Client: The target is a TFIIS-type domain-containing protein from Thioalkalivibrio.

Target sequence: MTDIASRLRPIRAGLADLQRELTEAGQPSLAQRAQDLLRELDTLTGSSGSVPRPARRRKPARRRDEVEKCPRCTIRSLHPVPEQVREGADGAEEILWHCSSCGFEEWRDDA

Starting minibinder: PPKYHARKFLRILVRMYRIAKEVQSEGIRERFYDLMDLLMDVAMDMGLEEDMLEDVEEEYDEEDRRFMREHFRELRRRRQ

Consultant: All structures and binding effects discussed here are computed predictions, not laboratory measurements.

Client: The first binder mutant carries p.Lys8Tyr, p.Val23Thr and p.Ile28His. Originally, Lys8 touches target Leu44, Val23 target Leu22, and Ile28 target Glu21 and Leu22.

Consultant: Predicted affinity is about unchanged, so the starting design remains the parent, the one each mutant builds on. His28 hydrogen-bonds to target Glu21, but Tyr8 and Thr23 only graze the target, perhaps offsetting that bond.

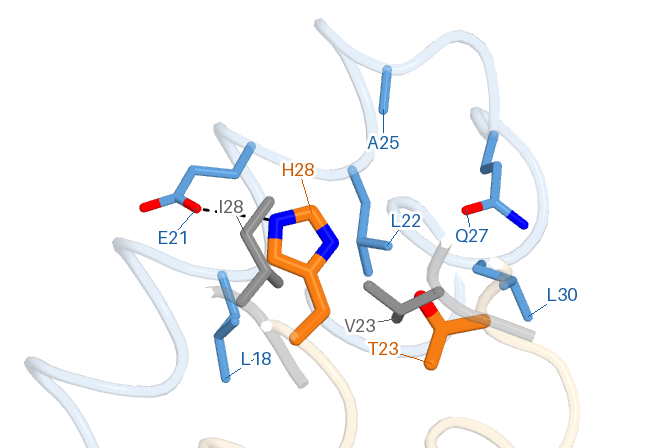
Mutations p.Ile28His and p.Val23Thr, old side chains gray and new ones orange, with target Glu21, Leu22 and Gln27 in blue. Throughout, dashed lines are the polar contacts of just the one model drawn; some don't hold up in repeat predictions, and the text doesn't count them.

Client: What about p.Val23Lys, p.Ile28Thr and p.Leu38Ile? Val23 and Ile28 share target Leu22, while Leu38 rests on target Ile11.

Consultant: A large predicted loss, with no reliable bound arrangement. Two polar replacements may cover target Leu22 poorly, though no mutation is isolated.

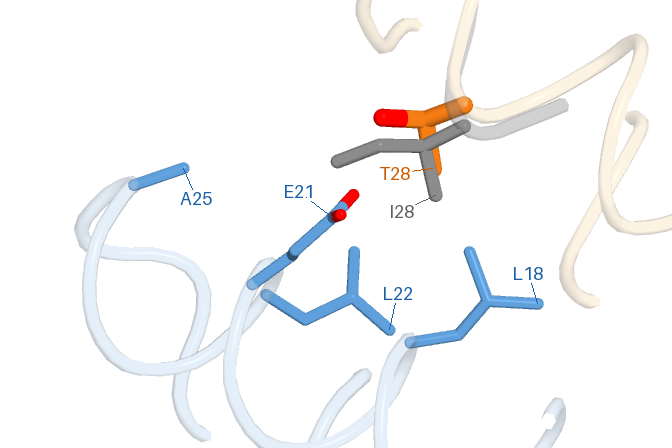
Mutation p.Ile28Thr with target Leu18, Glu21 and Leu22.

Client: And p.Val23Phe, p.Arg31Lys and p.Glu57Asp? Loop residue Val23 meets target Leu22, Arg31 pairs with target Glu21, and Glu57, in helix 3, has no steady partner.

Consultant: Predicted affinity decreases. Lys31 keeps the salt bridge and Phe23 adds target Leu30, but binder positions 22 and 24 lose their backbone hydrogen bonds to target Gln27. The bulky ring may displace the loop.

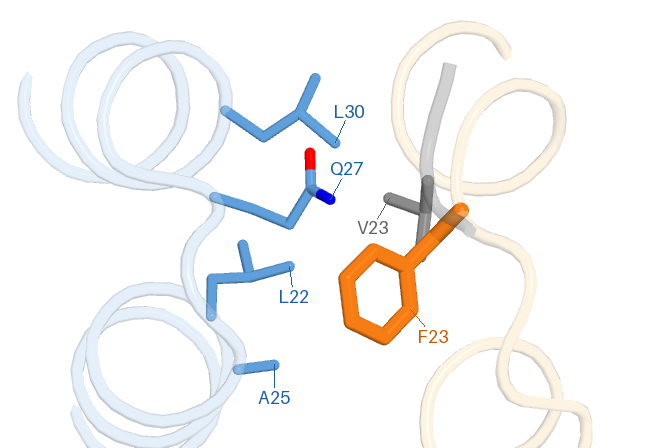
Mutation p.Val23Phe with target Leu22, Gln27 and Leu30.

Client: In helix 1, take p.Tyr4Lys, p.Arg11Tyr and p.Ile12Leu. Tyr4 and Arg11 skim target Glu93 and Glu40 respectively; Ile12 lies against target Glu40, Leu41 and Leu44.

Consultant: The prediction hardly moves. Lys4 and Tyr11 make no lasting contact, while Leu12 retains both target leucines, probably preserving the hydrophobic fit.

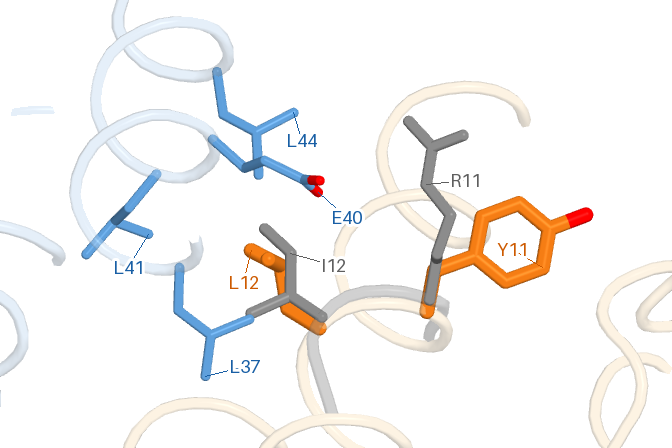
Mutations p.Ile12Leu and p.Arg11Tyr with target Glu40, Leu41 and Leu44.

Client: How about p.Phe9Tyr, p.Arg11Leu and p.Asp45Glu? Phe9 contacts target Leu8 and Leu44, Arg11 brushes target Glu40, and Asp45 pairs with target Arg7.

Consultant: Predicted affinity holds level. Tyr9 keeps only target Leu44, and Leu11 has no stable contact. Glu45 bridges to target Arg7 while binder Asp41 lets go, suggesting one acidic partner can suffice.

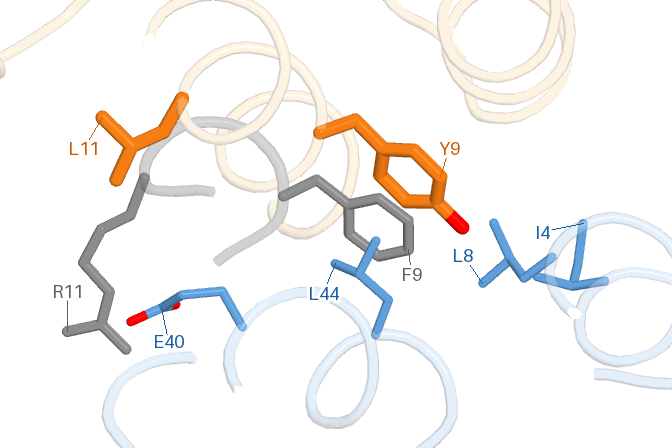
Mutations p.Phe9Tyr and p.Arg11Leu with target Leu8, Glu40 and Leu44.

Client: Next are p.Phe9Val, p.Arg15Lys and p.Glu22Thr. Phe9 touches those same leucines, Arg15 meets target Leu37 and Glu40, and Glu22 engages target Gln27, Leu30 and Arg33.

Consultant: No real change is predicted. Val9 still reaches target Leu44, and Lys15 preserves the charge pair with target Glu40. Thr22 gives up the salt bridge to target Arg33, which therefore looks dispensable.

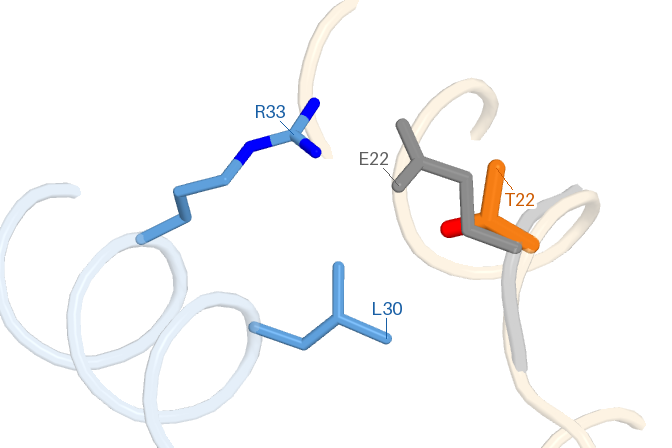
Mutation p.Glu22Thr with target Leu30 and Arg33, the old binder overlaid on the new pose.

Client: What of p.Arg15Ile, p.Arg31Tyr and p.Val42Arg? The parent's arginines pair with target Glu40 and Glu21, and Val42 leans on target Arg7.

Consultant: Predicted affinity decreases sharply, and no dependable complex emerges. Removing two salt bridges while placing a positive charge beside target Arg7 plausibly spoils the charge match.

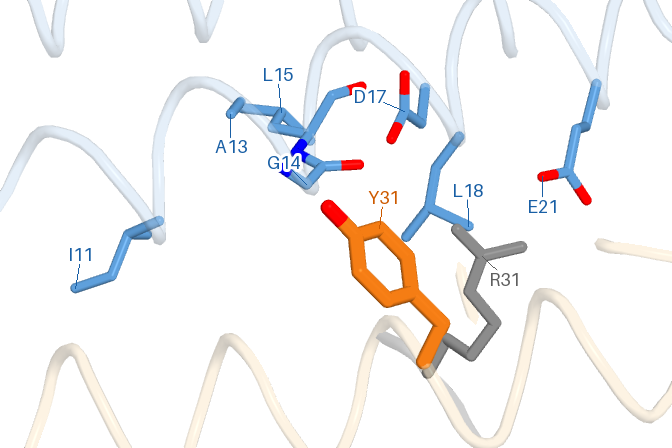
Mutation p.Arg31Tyr with target Leu18 and Glu21, the mutant overlaid on the parent's pose.

Client: Consider p.Phe9Trp, p.Ile12His and p.Ile19Tyr. Phe9 and Ile12 share target Leu44, and Ile19 sits against target Leu30, Arg33 and Leu37.

Consultant: The predicted loss is large, and the binder's placement is uncertain. Bigger rings and a polar histidine may fit this leucine-rich surface badly.

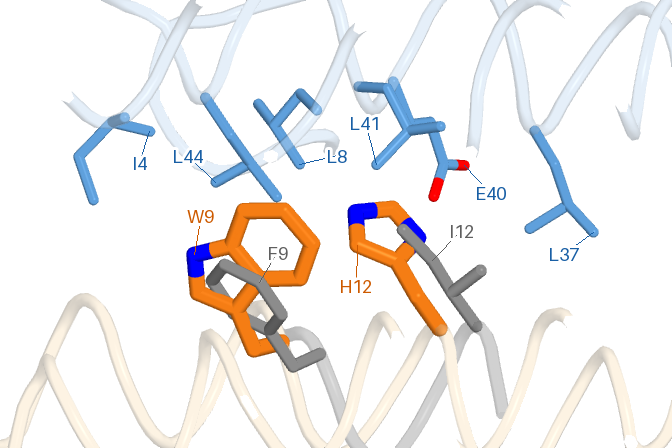
Mutations p.Ile12His and p.Phe9Trp with target Leu8, Leu41 and Leu44.

Client: What happens with p.His5Met, p.Glu22Arg and p.Gln24Arg? His5 has no steady contact. Glu22 and Gln24 make backbone hydrogen bonds to target Gln27, and Glu22 also pairs with target Arg33.

Consultant: A predicted gain, making this mutant the parent. Met5 reaches target Leu44, although binder Ile12 slips off it. Both arginines keep the backbone bonds, while the bridge to target Arg33 disappears. Methionine's hydrophobic contact may help, but the credit cannot be divided.

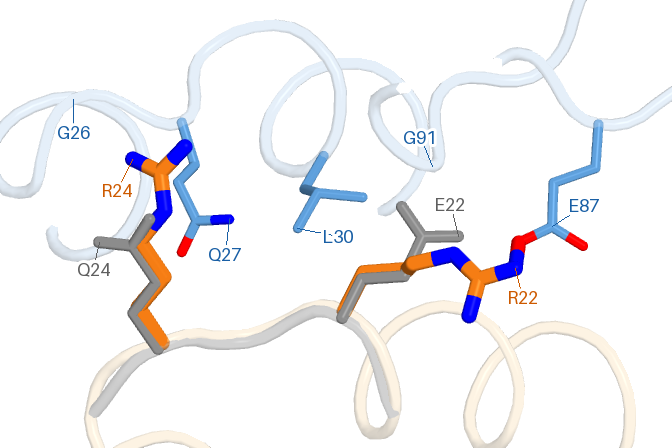
Mutations p.Glu22Arg and p.Gln24Arg with target Gln27 and Leu30, the old binder overlaid on the new pose.

Client: Then p.Lys8Arg, p.Ile28Met and p.Leu38Met? Lys8 contacts target Leu44, Ile28 target Glu21 and Leu22, and Leu38 target Ile11.

Consultant: Predicted affinity stays about the same, so the parent stands. Arg8 adds a salt bridge to target Glu40, Met28 adds target Leu18, and Met38 adds target Pro10. The extra contacts do not explain the flat result.

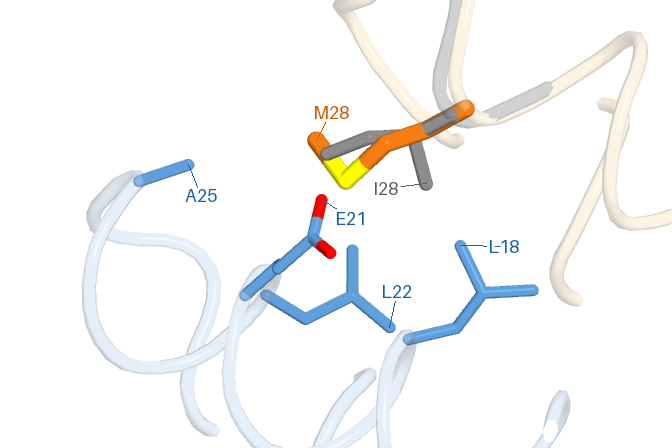
Mutation p.Ile28Met with target Leu18, Glu21 and Leu22, the old binder overlaid on the new pose.

Client: How do p.Ile12Lys, p.Met16Trp and p.Phe32Ala fare? Ile12 touches target Glu40 and Leu41, Met16 target Leu37, and Phe32 target Leu15, Leu18 and Leu22.

Consultant: They bring a large predicted loss. Lys12 gains a salt bridge to target Glu40 and Trp16 spreads onto target Leu15, Leu18 and Ala34, but Ala32 scarcely reaches target Leu18. Losing the phenyl ring, burying a charge or crowding by tryptophan could each outweigh the additions.

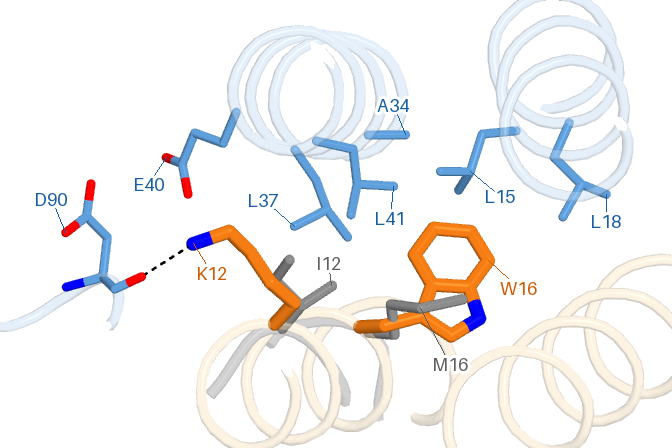
Mutations p.Ile12Lys and p.Met16Trp with target Leu18, Leu37 and Glu40, the old binder overlaid on the new pose.

Client: And p.Arg15Phe, p.Ile19Glu and p.Val23Asn? Arg15 pairs with target Glu40, Ile19 meets target Leu30 and Arg33, and Val23 meets target Leu22.

Consultant: Predicted affinity decreases steeply, leaving no trustworthy pose. Likely causes are the missing positive charge and polar groups facing leucines.

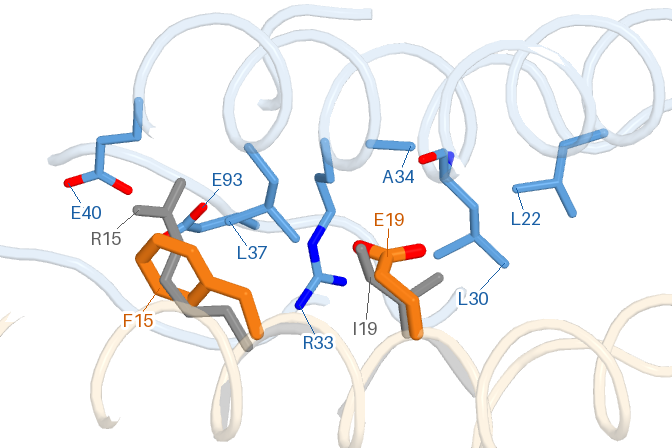
Mutations p.Ile19Glu and p.Arg15Phe with target Leu30, Arg33 and Glu40, the mutant overlaid on the parent's pose.

Client: Take p.Arg24Asn, p.Leu35Met and p.Val42Asp. Arg24 bonds to target Gln27, Leu35 covers target Gly14 and Leu15, and Val42 touches target Arg7.

Consultant: This is a predicted loss. Asn24 keeps the backbone bond and Asp42 adds a salt bridge to target Arg7, while Met35 trades target Leu15 for Ile11. That trade, or repulsion among binder Asp41, Asp42 and Asp45, may be responsible.

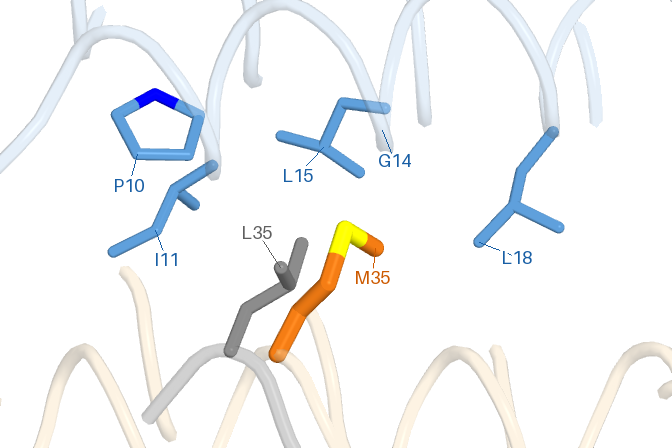
Mutation p.Leu35Met with target Ile11, Gly14 and Leu15.

Client: What about p.Ile19Lys, p.Arg31Lys and p.Met46Ile? Ile19 contacts target Leu30 and Arg33, Arg31 target Leu18 and Glu21, and Met46 target Ile4.

Consultant: A large loss is predicted, without a convincing docked structure. Lys19 would bring positive charge to a mostly hydrophobic spot beside target Arg33, though the other mutations may contribute.

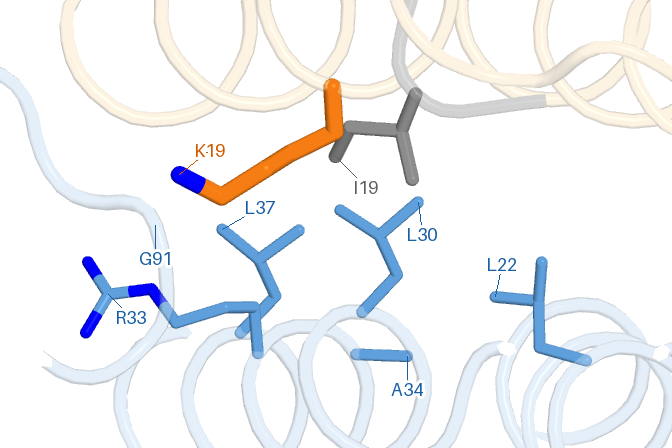
Mutation p.Ile19Lys with target Leu30, Arg33 and Leu37.

Client: And p.Ile19Ala, p.Phe32Met and p.Asp45Glu? Ile19 has those same neighbours, Phe32 spans target Leu15, Leu18 and Leu22, and Asp45 pairs with target Arg7.

Consultant: Predicted affinity decreases greatly, and contacts cannot be assigned reliably. Glu45 is tolerated in an earlier mutant, so reduced hydrophobic filling at binder positions 19 and 32 is the likelier cause.

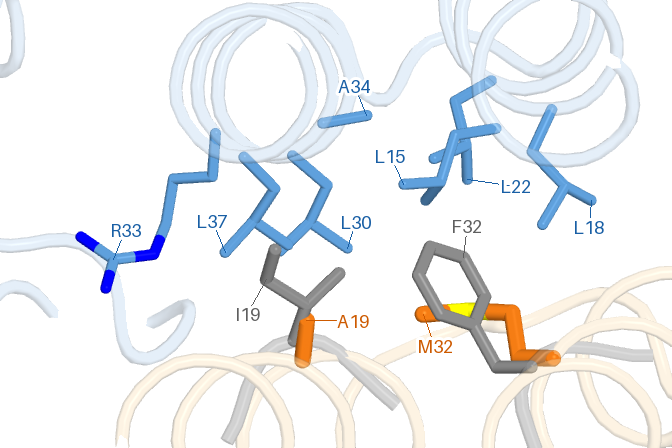
Mutations p.Ile19Ala and p.Phe32Met with target Leu18, Leu22 and Leu30.

Client: Next come p.Ile28Met, p.Val42Thr and p.Leu75Val. Ile28 touches target Glu21 and Leu22, Val42 touches target Arg7, and Leu75, in helix 4, has no steady target contact.

Consultant: Predicted affinity increases, and this becomes the parent. Met28 adds target Leu18, Thr42 hydrogen-bonds to target Arg7, and binder Arg11 now bridges to target Glu40. Threonine may suit by offering a hydroxyl at valine's size without extra charge. Met28 also appears in a neutral mutant, and no mutation earns sole credit.

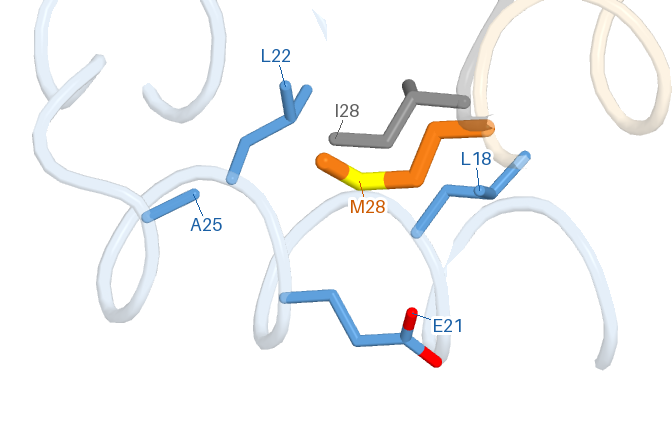
Mutation p.Ile28Met with target Leu18, Glu21 and Leu22.

Client: What of p.Arg24Glu, p.Met28Ile and p.Asp41Glu? Arg24 bonds to target Gln27, Met28 spans target Leu18, Glu21 and Leu22, and Asp41 pairs with target Arg7.

Consultant: The prediction is essentially level, and the parent stays. Glu24 keeps the backbone bond despite the reversed charge, Ile28 loses target Leu18, and Glu41 only grazes target Arg7. Those lost contacts may be minor, or offset by a new bridge from binder Arg11 to target Asp90.

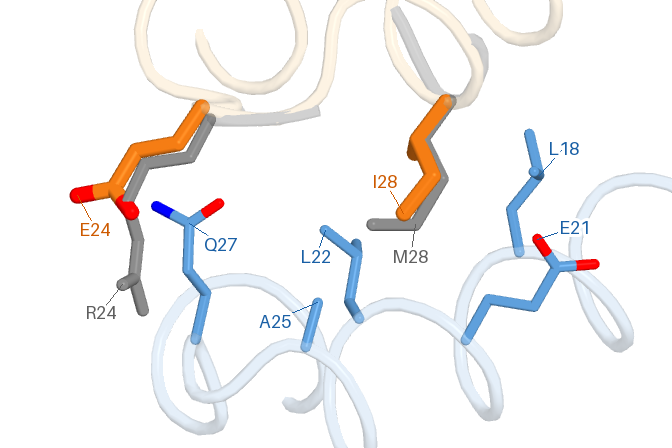
Mutations p.Met28Ile and p.Arg24Glu with target Leu18, Leu22 and Gln27, the old binder overlaid on the new pose.

Client: Which design comes out best?

Consultant: The one carrying p.His5Met, p.Glu22Arg, p.Gln24Arg, p.Ile28Met, p.Val42Thr and p.Leu75Val, a large predicted gain over the start with a confidently modelled interface: PPKYMARKFLRILVRMYRIAKRVRSEGMRERFYDLMDLLMDTAMDMGLEEDMLEDVEEEYDEEDRRFMREHFREVRRRRQ

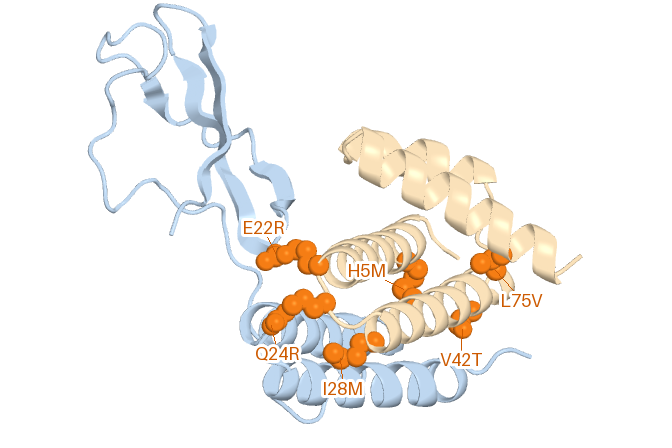
The whole final complex, target pale blue and binder pale orange, with side chains that differ from the start as orange spheres.

Client: So what does this target want from a binder?

Consultant: The predictions favor a hydrophobic face across two helices, with binder Ile12, Met16, Ile19, Phe32 and Leu35 against the target's leucines. Met5 extends that face, leucine also serves at 12, and methionine or isoleucine fits at 28. Around it they favor positive side chains at 15 and 31 for target Glu40 and Glu21, and an acid at 45 with neutral Thr42 for target Arg7. The loop does well with compact Val23 and backbone bonds to target Gln27.

Because the mutations come in groups, the warnings are inferences. The predictions disfavor charging, shrinking or enlarging binder Ile19, trimming Phe32, making position 12 polar, putting a charge at 42, or replacing Arg15 with a hydrophobic residue. Extra contacts alone do not ensure a predicted gain.